Side-chain changes in a nanobody against a DUF35 domain-containing protein

The target is a DUF35 domain-containing protein from Chloroflexota: MAEYDKQLPLITASNRPFWAAAKRHELVVYKCLNCGSAYLQDSDCTTCGGPRMAWVRASGRGRVFTFCVFHQAFHPAWKGDIPYNVAYVKLDEGPLLVSNIVGCERGDISIGMPVEVVFEDITAEVTLPKFRPVK

The starting nanobody, numbered sequentially along its chain: QVQLQESGGGLVQPGGSLRLSCAASGFTSRVFMDSWVRQAPGEGREWVSSIFSESDSTMYADSVKGRFTIARDNVKNTLYLLMDSLKSDDTAVYYCARLDGGYFGEPSWGQGTQVTVSS

All structures and binding outcomes here are predicted by computation, and none has been measured experimentally.

1. The first mutant changes S to Y at position 55 in CDR2 and Y to K at 103 in CDR3. S55 hydrogen-bonds to the target's F74 backbone, while Y103 lies against target Q7 and W78, hydrogen-bonding to the latter. Predicted binding is reduced, so the start remains the running best. The mutant cannot be placed reliably, and either change could be responsible.

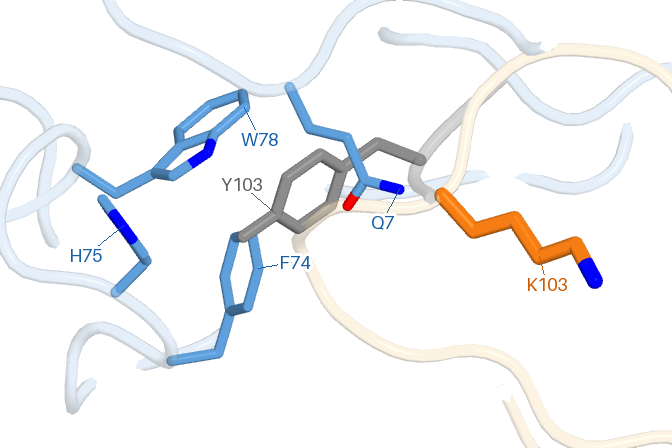
Y to K at 103, with the old side chain gray, the new one orange, and target Q7, F74, H75 and W78 blue. The close-ups each come from a single predicted structure, whose polar contacts are dashed; a bond that most other predictions lack is treated as absent in the text.

2. Next comes G to E at position 105, where the CDR3 backbone hydrogen-bonds to that of target V98. The modelled interface deteriorates. No dependable pose emerges, perhaps because this close approach of main chains leaves little room for glutamate.

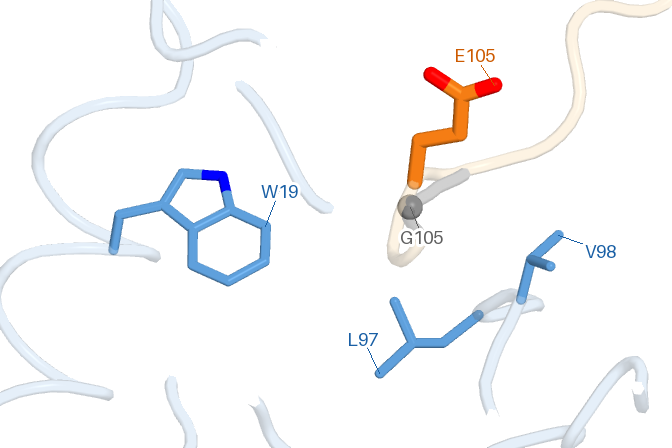
G to E at 105, beside target W19, L97 and V98.

3. Two CDR3 changes come together, L to Y at position 99 and G to I at 101. L99 rests on target V98, and G101 grazes target Q7 through L10. Predicted binding is reduced. The docking becomes uncertain, and added bulk at either site could be the cause.

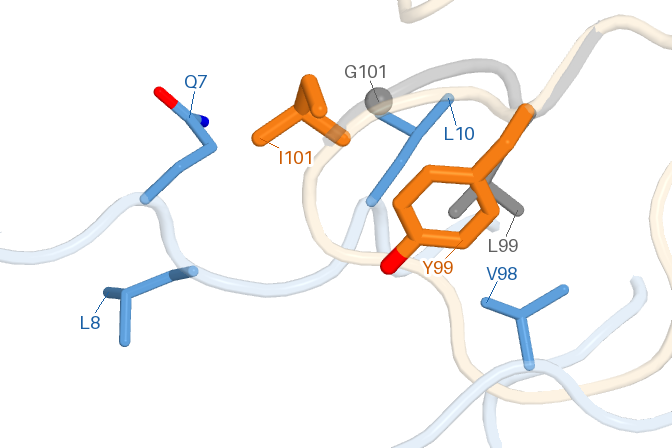
L to Y at 99 and G to I at 101, overlaid on the earlier pose with target Q7, L8, L10 and V98.

4. In CDR2, this mutant changes F to Y at position 52 and M to Y at 59. F52 contacts target F74, while M59 spans target F70, Q72, A73 and F74. The modelled interface improves, making this the running best. Y52 keeps the F74 contact, and Y59 meets target C68 and F70. Framework W47 trades target F70 for F67 and V86 and gains a backbone hydrogen bond to target T66. That repacking may help, though this mutant cannot separate the two changes.

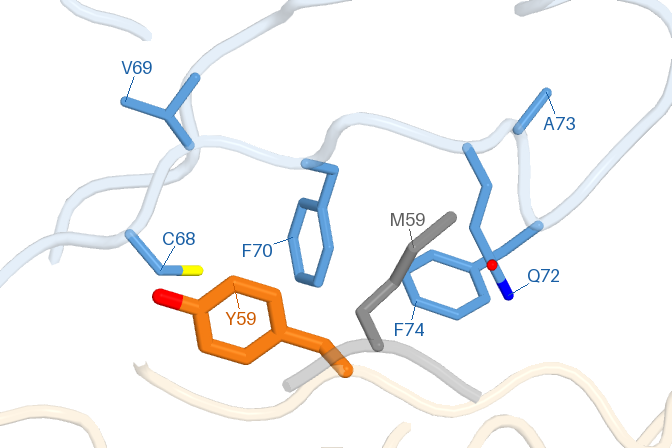
M to Y at 59, among target C68, F70, Q72, A73 and F74.

5. The lone change here is G to L at position 101, where glycine skims target Q7, L8 and L10. Predicted binding is sharply reduced, with no convincing placement. Since isoleucine here also accompanies a loss, the loop may need glycine's small size or backbone freedom.

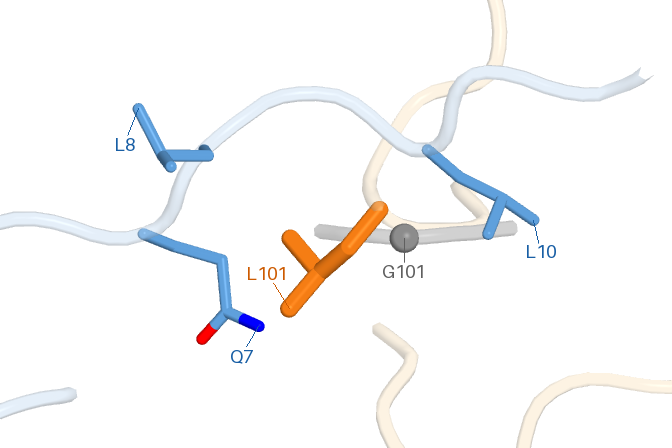
G to L at 101, overlaid on the earlier pose with target Q7, L8 and L10.

6. The change Y to L at position 103 replaces a ring lying against target Q7 and W78. Predicted binding is improved, and the leucine is carried forward. It contacts target W78 and V86, while binder M33 gains target F70 and binder F104 gains target W78. A smaller, nonpolar side chain probably fits this hydrophobic patch better.

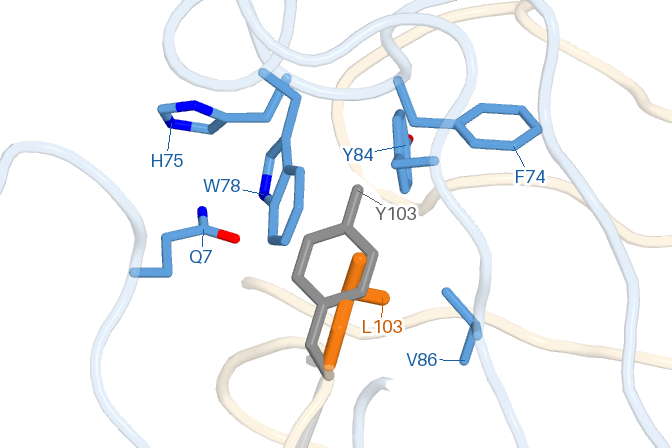
Y to L at 103, near target Q7, F74, W78 and V86.

7. A reversion, Y to M at position 59, removes the ring now touching target C68, F70 and F74. The modelled interface deteriorates. Methionine reaches target F70, Q72, A73 and F74, but binder W47 loses target F67, V86 and Y88. This isolates a benefit from tyrosine, whose rigid ring may seat this face better than a flexible chain.

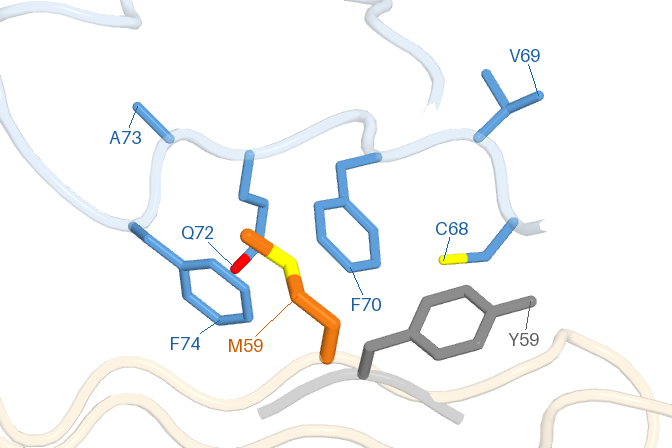
Y to M at 59, with target C68, F70, Q72, A73 and F74.

8. With Y to I at position 59, the same contacts with target C68, F70 and F74 are at stake. Predicted binding is reduced. Isoleucine retains only F70, and binder W47 sheds the same contacts as before, although binder S55 gains a hydrogen bond to the target's F74 backbone. The short, branched chain seems to lack tyrosine's reach.

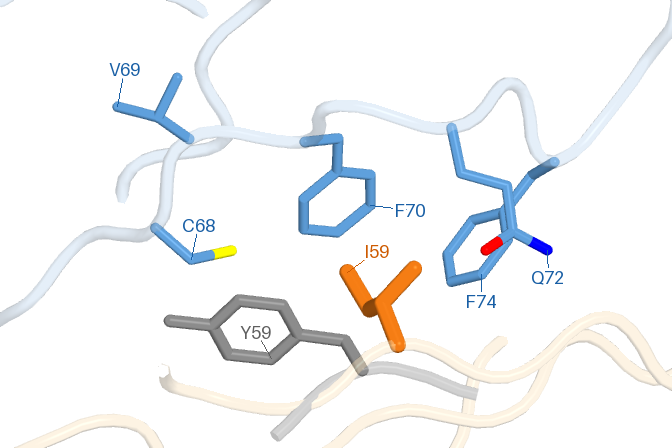
Y to I at 59, beside target C68, F70, Q72 and F74.

9. This mutant combines V to D at position 31 in CDR1, Y to F at 52 and Y to M at 59. V31 touches target Q7, Y52 hydrogen-bonds to that glutamine and contacts target F74, and Y59 covers target C68, F70 and F74. The modelled interface deteriorates. On the target, Q7 is only brushed by D31, F74 stays against F52, and F70 and Q72 meet M59. Binder W47 again loses packing. Methionine is the likeliest cause, being unfavorable alone.

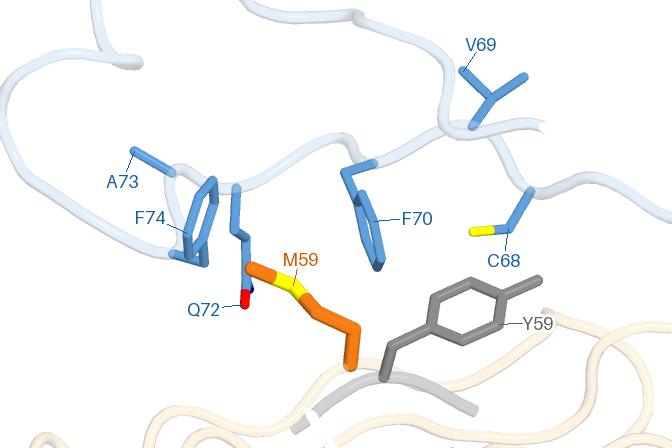
Y to M at 59, shown against target C68, F70, Q72 and F74.

10. Now V to D at position 31 and Y to F at 52 accompany L to V at 99. The old residues contact target Q7, Q7 and F74, and V98, respectively. Predicted binding is improved, and all three changes enter the running best. D31 scarcely reaches target Q7, F52 contacts target F70 and F74, and V99 keeps target V98. Binder Y59 gains packing against target Q72 and hydrogen bonds to the target backbone at Q72 and F74. These may outweigh binder W47's loss of target F67, V86 and Y88, but no single change can be credited.

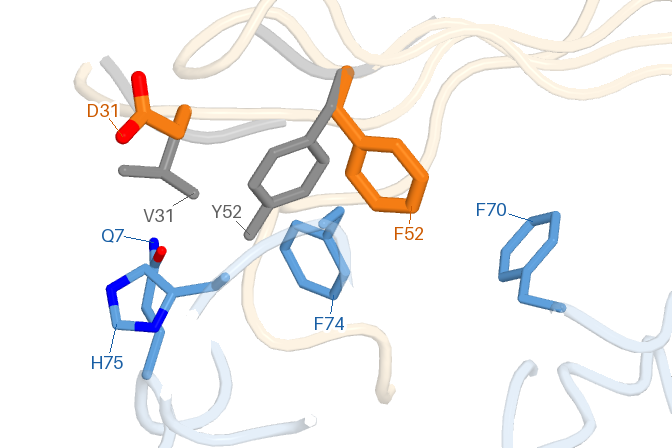
Y to F at 52 and V to D at 31, with target Q7, F70, F74 and H75.

11. The change L to I at position 103 moves the branch in a side chain resting on target F74 and W78. The modelled interface deteriorates. Isoleucine keeps both contacts and adds target V86, while binder S50 loses target F70 amid gains elsewhere. The contacts do not clearly explain the result.

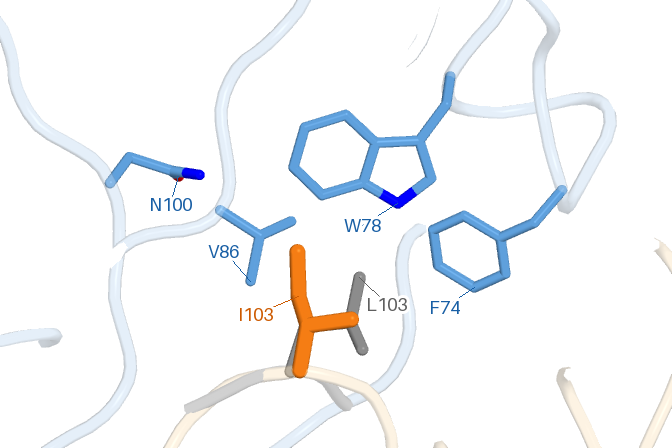
L to I at 103, among target F74, W78, V86 and N100.

12. Here R to S at position 30 is paired with P to A at 107. R30 lies along target Q7 and L10 and hydrogen-bonds to the L8 backbone, while P107 sits against target Y88, L96 and V98. Predicted binding is reduced. S30 makes no lasting contact, and A107 keeps target Y88 and forms a main-chain hydrogen bond with target L96. New hydrogen bonds, here and elsewhere, apparently cannot repay the lost packing.

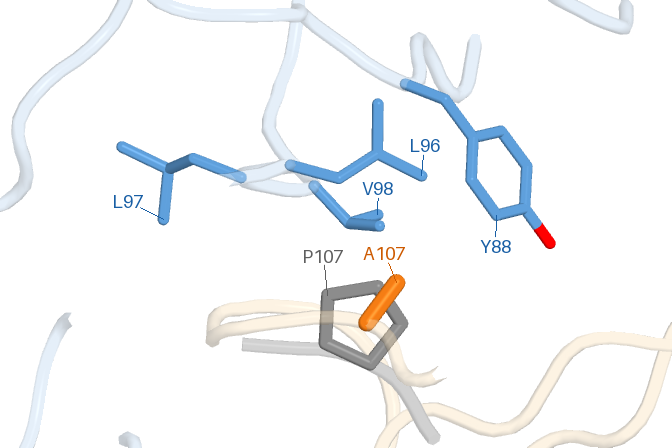
P to A at 107, beside target Y88, L96, L97 and V98.

13. Next is Y to H at position 59, where tyrosine contacts target F70, Q72 and F74 and hydrogen-bonds to the backbone of the last two. The modelled interface deteriorates. Histidine still touches F70 and Q72 but makes neither bond, suggesting that a smaller ring cannot stand in for the phenol.

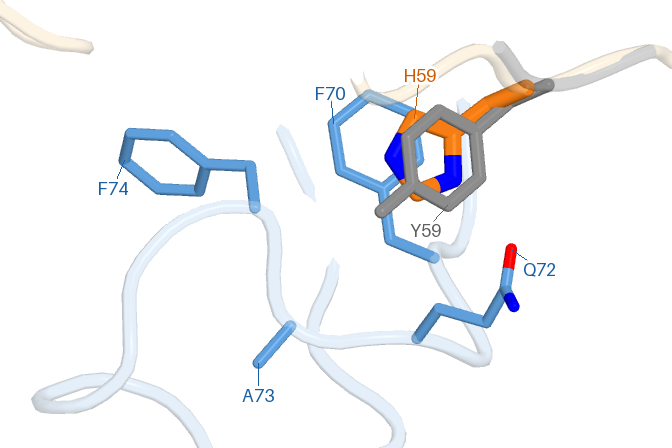
Y to H at 59, near target F70, Q72, A73 and F74.

14. Each CDR takes a change: D to F at position 31, F to P at 52 and E to D at 106. D31 grazes target Q7, F52 contacts target F70 and F74, and E106 touches target L40. Predicted binding is greatly reduced. F31 meets target Q7 and F74, P52 keeps only F74, and D106 retains L40. Binder R45 and Y59 lose hydrogen bonds to target T66 and F74, respectively. Proline may distort CDR2, though its effect is not isolated.

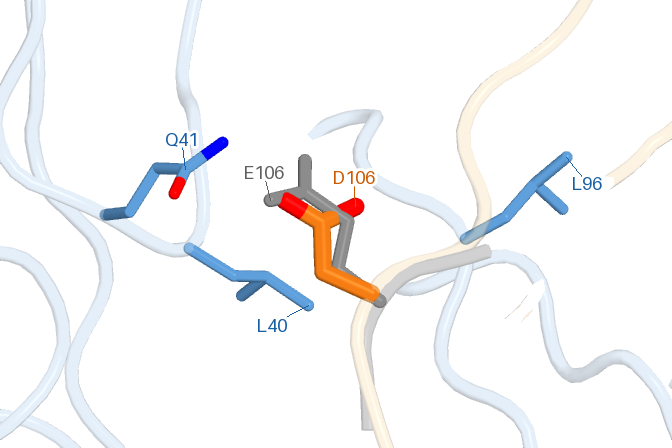
E to D at 106, with target L40, Q41 and L96.

15. This mutant has R to W at position 30 and Y to I at 59. R30 engages target Q7, L8 and L10, and Y59 engages target F70, Q72 and F74. The modelled interface deteriorates. W30 finds no stable partner, and I59 holds only target F70. Isoleucine is already unfavorable in mutant 8, so tryptophan's share is unclear.

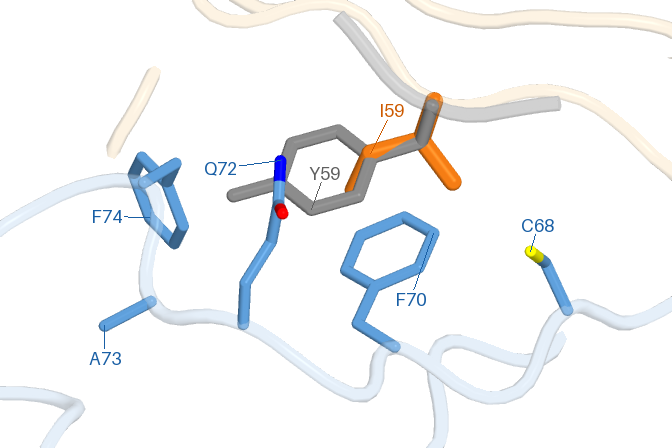
Y to I at 59, among target C68, F70, Q72, A73 and F74.

16. The change G to F at position 102 puts a ring where glycine lightly touches target Q7 and L8. Predicted binding is reduced. F102 contacts target Q7 and F74, and binder L103 and F104 also gain packing, so the contacts leave the loss unexplained. Possibly CDR3 needs glycine's flexibility here.

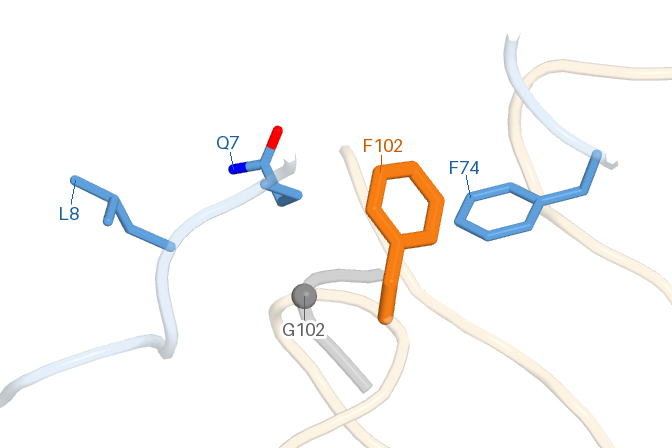
G to F at 102, beside target Q7, L8 and F74.

The overall best is mutant 10, with predicted binding far improved over the start. It carries V to D at 31, M to Y at 59, L to V at 99 and Y to L at 103.

Its sequence: QVQLQESGGGLVQPGGSLRLSCAASGFTSRDFMDSWVRQAPGEGREWVSSIFSESDSTYYADSVKGRFTIARDNVKNTLYLLMDSLKSDDTAVYYCARVDGGLFGEPSWGQGTQVTVSS

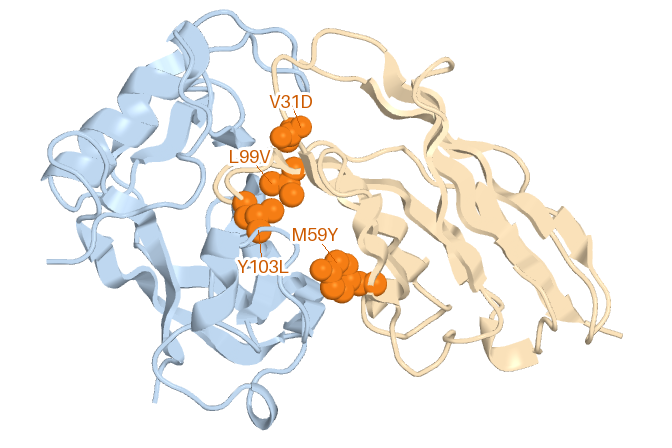
The whole final complex, target pale blue and binder pale orange, with side chains that differ from the start as orange spheres.

The predictions favor a largely hydrophobic interface secured by hydrogen bonds to the target backbone. The clearest binder preferences are tyrosine at 59, reaching target F70, Q72 and F74, and leucine at 103, against target F74 and W78. The best model also uses aromatic F52 on target F70 and F74, R30 along target Q7 to L10, and compact V99 and P107 on target V98, though these are varied only in combination. Binder R45, W47, F104 and W109 supply further packing but are never varied.

The predictions argue against methionine, isoleucine or histidine at 59, isoleucine or tyrosine at 103, and, less certainly, proline at 52. They favor keeping glycine at 101, 102 and 105 over the larger residues tried, even where extra bulk adds contacts.